# Fitting a minibinder to a Nostoc PEP-CTERM protein

The starting design is a 73-residue minibinder with three strands and two helices, and it has no well-defined position on its target, a PEP-CTERM protein-sorting domain-containing protein from Nostoc.

Target sequence: MKLTQKLGIASAGLVLGCASVGLPSAAQAATFLFDGTGTPEAVGWQLESSEPPNSTITVTPQFSGRPSDVLSVSTTGTAVNLYSRNINANNYIISLGVKVLRSSFNSFDYGLGLSPFAQQIFFPNGNYSFSEVDRANSLTIGEKSIQWSDLVGDSFAIDTSVFHEYAISYIDGNLNVYVDNSFDDIIAGTATPVLTRTGVTPQNESVVGTVAFGDQSNDSISFDNCCVNSAYQLDFIRFQSLDNVTSVPEPSTNLALAFFAFGGLLINKKLASSRRR

Starting design: MKNKIELIKIKKEKGNFYRLIFLNKDTRARNDVVLNEEDVIDFLEVHEEYQEDPDSPPPSEALEMLLVVYKSF

All structures and effects described here are model predictions, untested by experiment. Each round makes substitutions in the parent sequence, meaning the best binder so far.

## Round 1

What do K11N/L35S do in the first and third strands?

They are expected to reduce affinity. The binder loses a positive charge and a hydrophobic side chain, and neither version docks reliably enough to explain the result. The parent sequence stays.

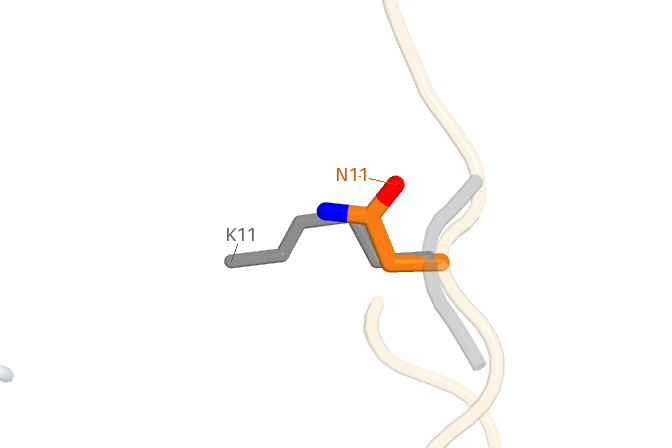
K11N, overlaid with no target residue nearby; close-ups show old side chains in gray, new ones in orange and any target residues in blue. Here and below, any dashes link polar atoms that lie close in one sampled model; a bond that most other predictions lack is treated as absent in the text.

## Round 2

How does the binder respond to V34L/D39M?

The calculation disfavors the pair. A third-strand valine grows and a first-helix carboxylate becomes nonpolar, but the added hydrophobic surface brings no definite binding mode.

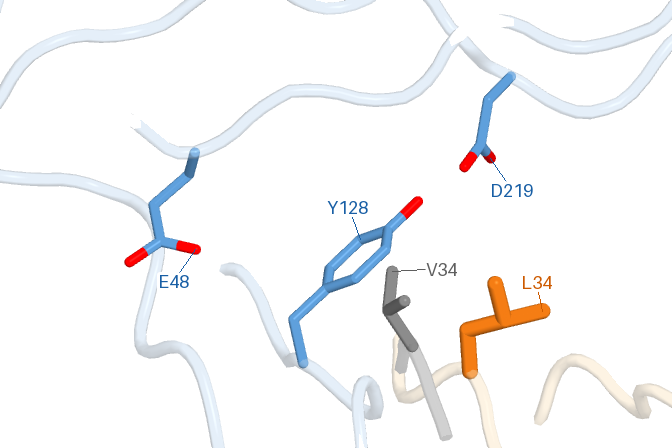
V34L with target E48, Y128 and D219.

## Round 3

What follows from K12R/R19A in the first two strands?

The complex is predicted to be destabilized. Position 12 stays positive, while position 19 loses its charge and reach. Placement remains too uncertain to blame a particular contact.

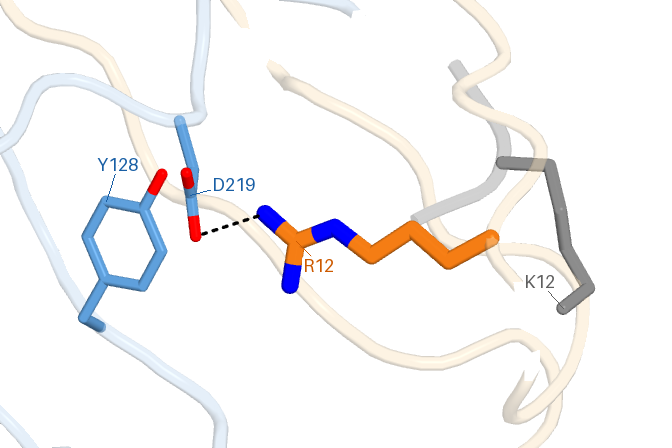
K12R, overlaid near target Y128 and D219.

## Round 4

What if the third strand carries R30M/N36D?

Affinity is expected to fall. Removing an arginine and adding an aspartate makes the strand more negative, though without a settled interface the cause stays open.

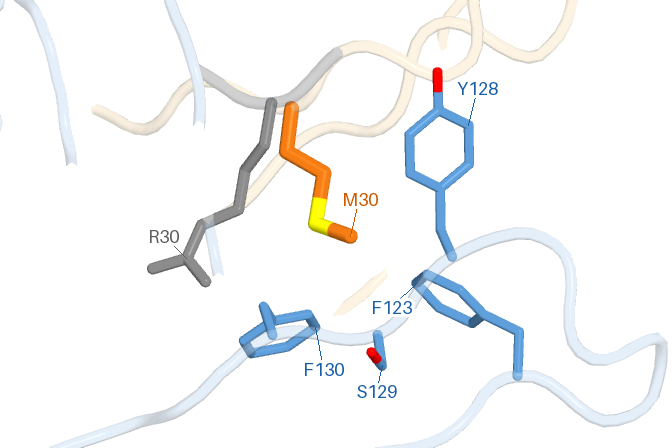
R30M, overlaid near target F123, Y128, S129 and F130.

## Round 5

How does E13S/R19K compare with the parent sequence?

Predicted affinity is about the same, so the pair is not kept. A loop loses an acid and the second strand retains a positive charge. Neither new side chain touches the target consistently.

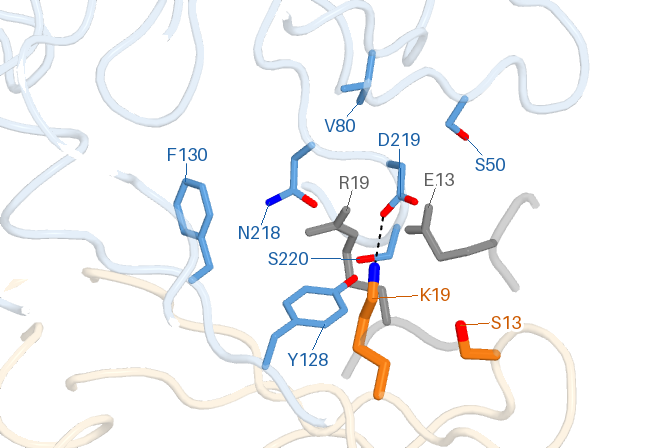
E13S/R19K with target residues including Y128, F130, N218 and D219.

## Round 6

What comes of the conservative pair R30K/D39E?

It is disfavored by the calculation. The third strand and first helix keep their charges, so side-chain shape or length may matter, but there are no dependable contacts to confirm this.

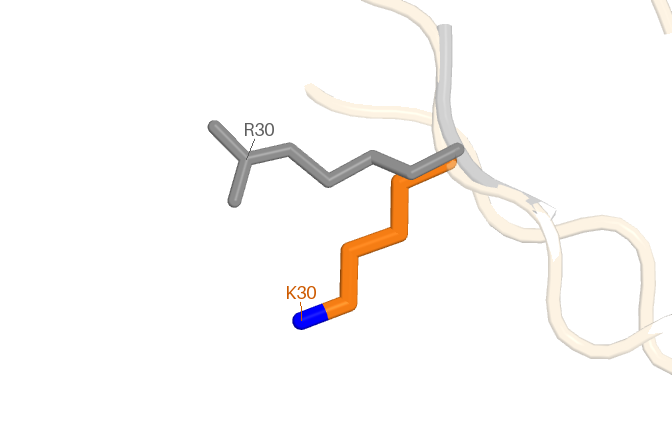
R30K in overlay, with no target residue close by.

## Round 7

How do F17A/S72E affect the design?

They are predicted to destabilize the complex. The second strand loses an aromatic ring and the second helix gains an acid, while the binder's placement stays unresolved.

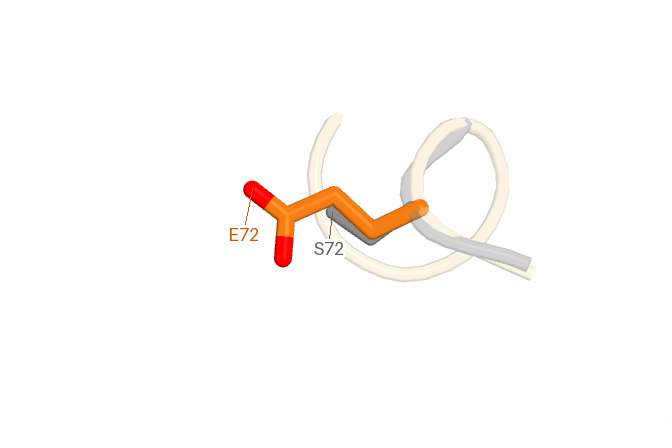
S72E in overlay, with no target residue near enough to draw.

## Round 8

What happens with K9E/V69L?

The calculation is roughly indifferent, and the parent sequence stands. Reversing a first-strand charge while enlarging a nonpolar side chain in the second helix leaves the docking uncertain.

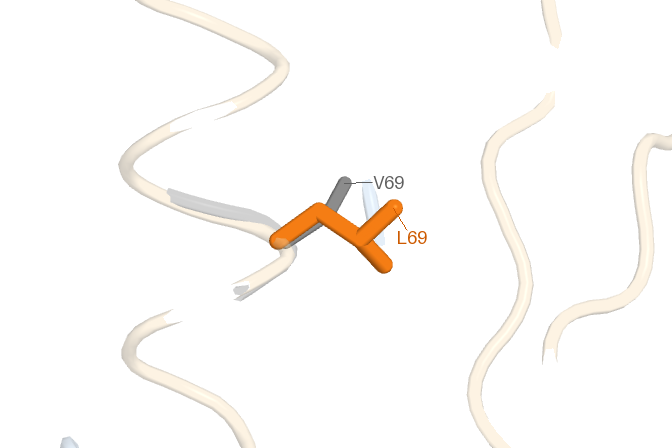
V69L in overlay, without neighboring target residues.

## Round 9

What do the adjacent substitutions V33D/V34F do?

They are expected to reduce affinity. An acid and a bulky ring replace two third-strand valines. Because valine suits strands, local structure may suffer, although no reliable complex is available to show it.

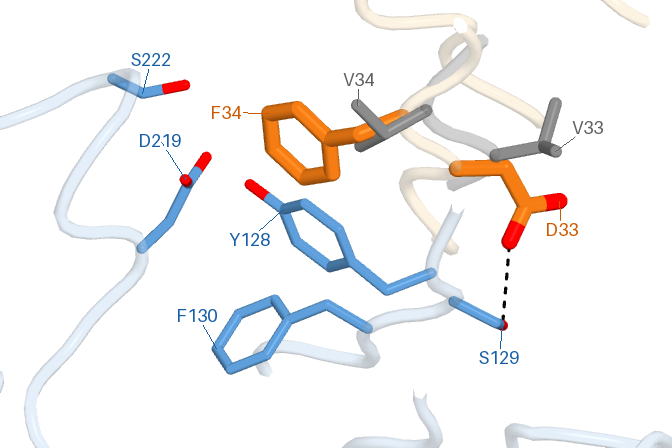
V33D/V34F, overlaid near target Y128, S129, F130, D219 and S222.

## Round 10

How does V34L fare alongside S72A?

The calculation disfavors it. The third strand and second helix become more hydrophobic without settling onto the target. V34L has now lost twice, but always with a partner that could be responsible.

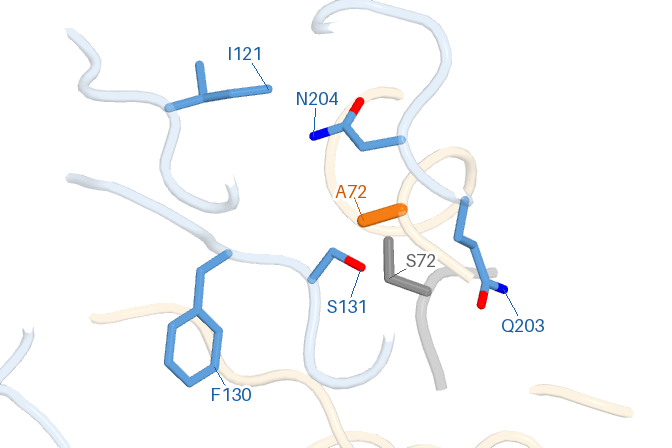
S72A with target I121, F130, S131, Q203 and N204.

## Round 11

What is the effect of E13N/V34S?

Predicted stability is essentially unchanged, and neither substitution is retained. Small, neutral polar groups in the loop and third strand leave the interface undefined.

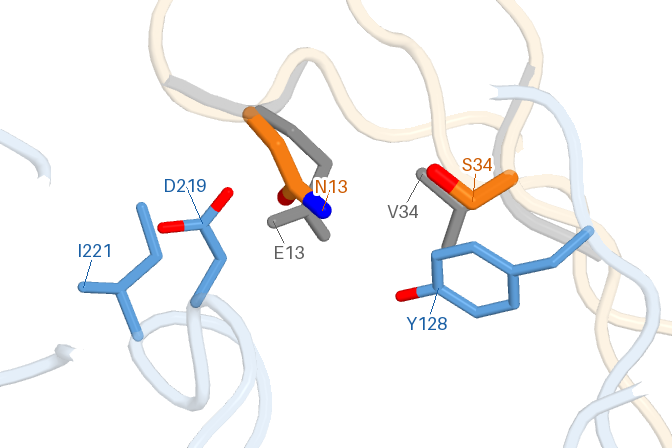
E13N/V34S, overlaid near target Y128, D219 and I221.

## Round 12

What about two glutamines, R19Q/L35Q?

They are predicted to destabilize the complex, again without a clear binding mode. Both pairs that remove the charge at 19 have lost, as have both that make 35 polar. This suggests, without isolating either, a preference for a base and a hydrophobic residue at these strand positions.

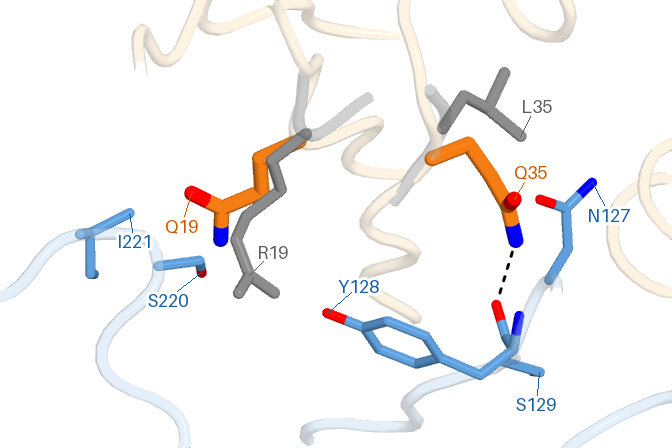
R19Q/L35Q, overlaid near target N127, Y128, S129, S220 and I221.

## Round 13

How does the third strand take N31D/N36A?

The pair is expected to reduce affinity. Both side chains lose the ability to donate hydrogen bonds, but the docking is too uncertain to identify partners. The starting design remains the parent sequence.

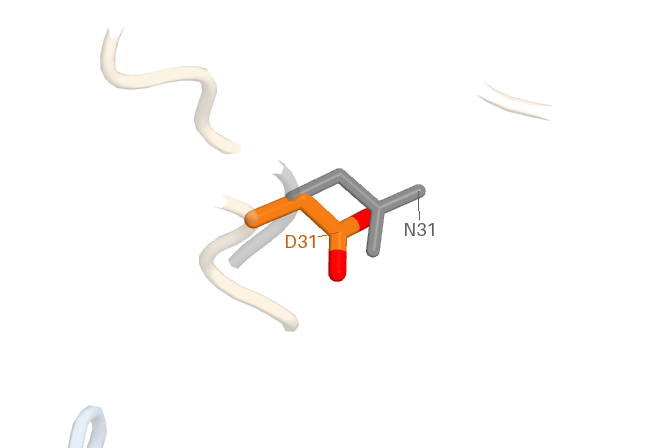
N31D in overlay, with no target residue in range.

## Round 14

What happens with E13L/D32K?

The calculation favors this pair, which enters the parent sequence. The binder now adopts a defined position, with L13 in the loop resting against target S222. In the third strand, K32 forms a backbone-to-backbone hydrogen bond with target F130, lies against F130 and E132, and makes salt bridges to target E132 and D219.

Lysine plausibly suits this acidic patch, which would repel the original aspartate. Removing the acid at 13 brings no gain in rounds 5 and 11, but leucine adds its own contact, so the credit belongs to the pair.

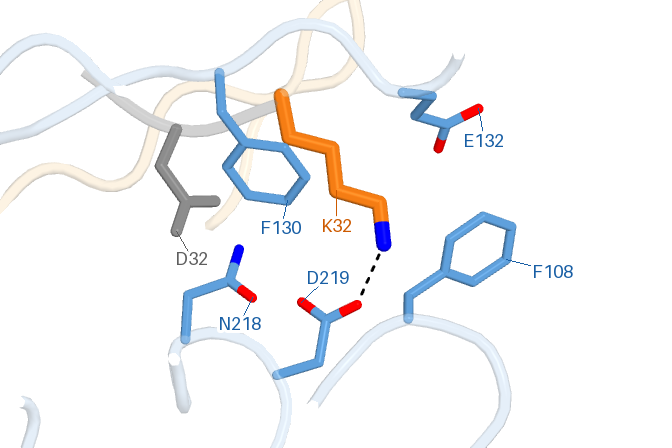
D32K with target F108, F130, E132, N218 and D219.

## Round 15

How do I5V/K71E alter the picture?

They are predicted to destabilize the complex greatly and are dropped. In the parent sequence, first-strand I5 has no lasting target contact and second-helix K71 only grazes target N204, yet the variant loses its defined placement. These contacts do not explain so large an effect. Altered packing within the binder or the charge reversal might.

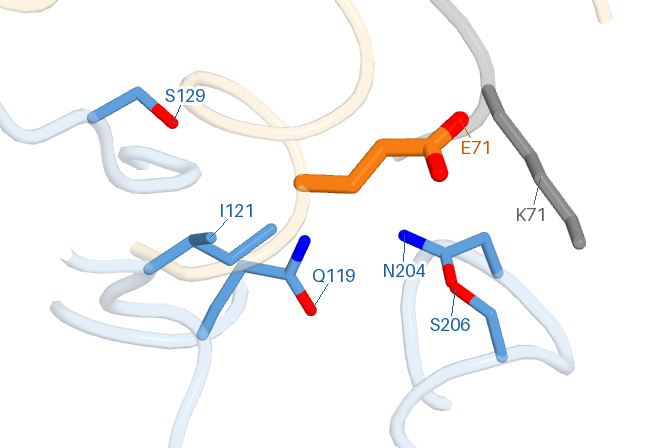
K71E, laid onto the earlier pose near target Q119, I121, S129, N204 and S206.

## Round 16

What results from N3D/I21T?

The pair is expected to enhance affinity greatly and is carried forward. Loop position 3 makes no persistent target contact before or after. In the second strand, T21 just brushes target E132, whereas I21 has no steady partner.

The larger changes lie elsewhere. Target D219 gives up its salt bridge with binder R19 and gains one with K11, along with packing from L13 and a hydrogen bond from the K14 backbone. The substitutions may therefore act indirectly, letting this stretch of the binder settle around D219, though their separate roles are unknown.

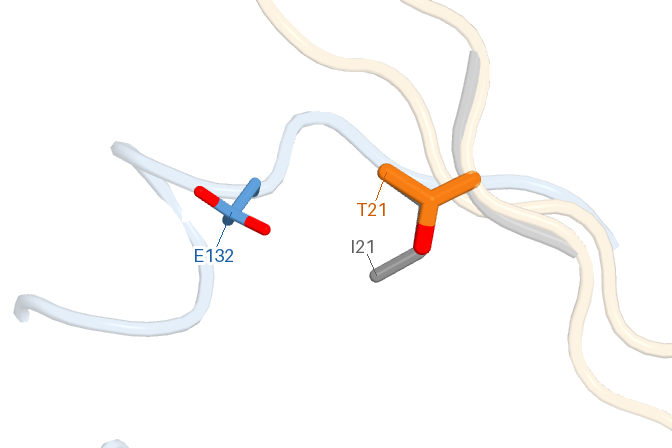
I21T, overlaid near target E132.

## Round 17

What do L13Q/F17R do in the loop and second strand?

They are strongly disfavored by the calculation, so the parent sequence stays. L13 lies against target N218 and D219, whereas Q13 hydrogen-bonds to N218. F17 rests on target P52, whereas R17 hydrogen-bonds to the backbone of target T78. Binder V33 also loses its packing with target S129, and binder N36 a hydrogen bond to target N127.

The new polar contacts apparently fail to repay the lost packing, perhaps because polar groups must shed water to form them.

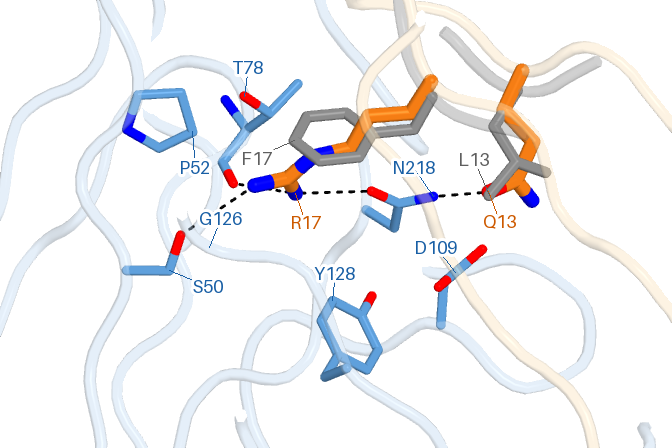
L13Q/F17R with target residues including P52, T78, Y128 and N218.

## What does this target want from a binder?

The best design carries N3D/E13L/I21T/D32K. It is strongly favored over the start, and its interface is predicted with confidence.

Final design: MKDKIELIKIKKLKGNFYRLTFLNKDTRARNKVVLNEEDVIDFLEVHEEYQEDPDSPPPSEALEMLLVVYKSF

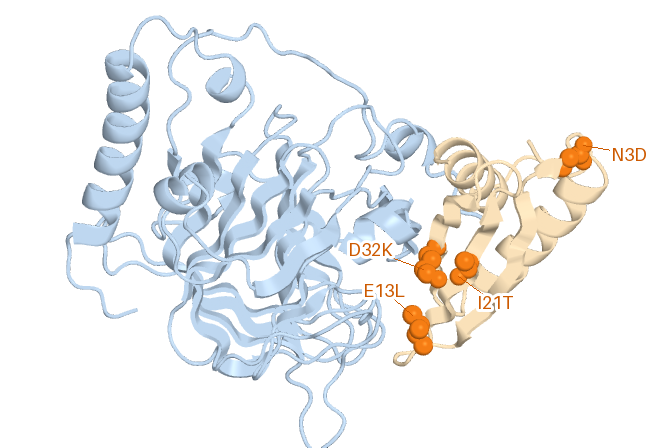
The final complex, with the target pale blue, the binder pale orange and the N3D/E13L/I21T/D32K side chains as orange spheres.

The predictions favor a binder strand paired with the target's backbone: R30, K32 and V34 hydrogen-bond to target E132, F130 and Y128, respectively. A long, positive side chain suits position 32, lying against target F108 and F130 while reaching the charge of E132. Nonpolar V33, V34 and L35 cover target S129, Y128 and N127. Polar groups flank them, with N31 bonding to target Q203, and N36 and D39 to target N127.

Around target D219, the favored design offers a positive K11, a hydrophobic L13 and the backbone of K14. Aromatic F17 covers target P52, and R19 reaches target S107 and F108. In the second helix, hydrophobic M65, V68 and V69 gather around target F123. D3 and T21 are favored together despite having almost no direct contact.

The predictions argue against making 13 and 17 polar together, restoring the acids at 13 and 32, or introducing I5V/K71E. Since every substitution comes with a partner, preferences at single positions remain inferences.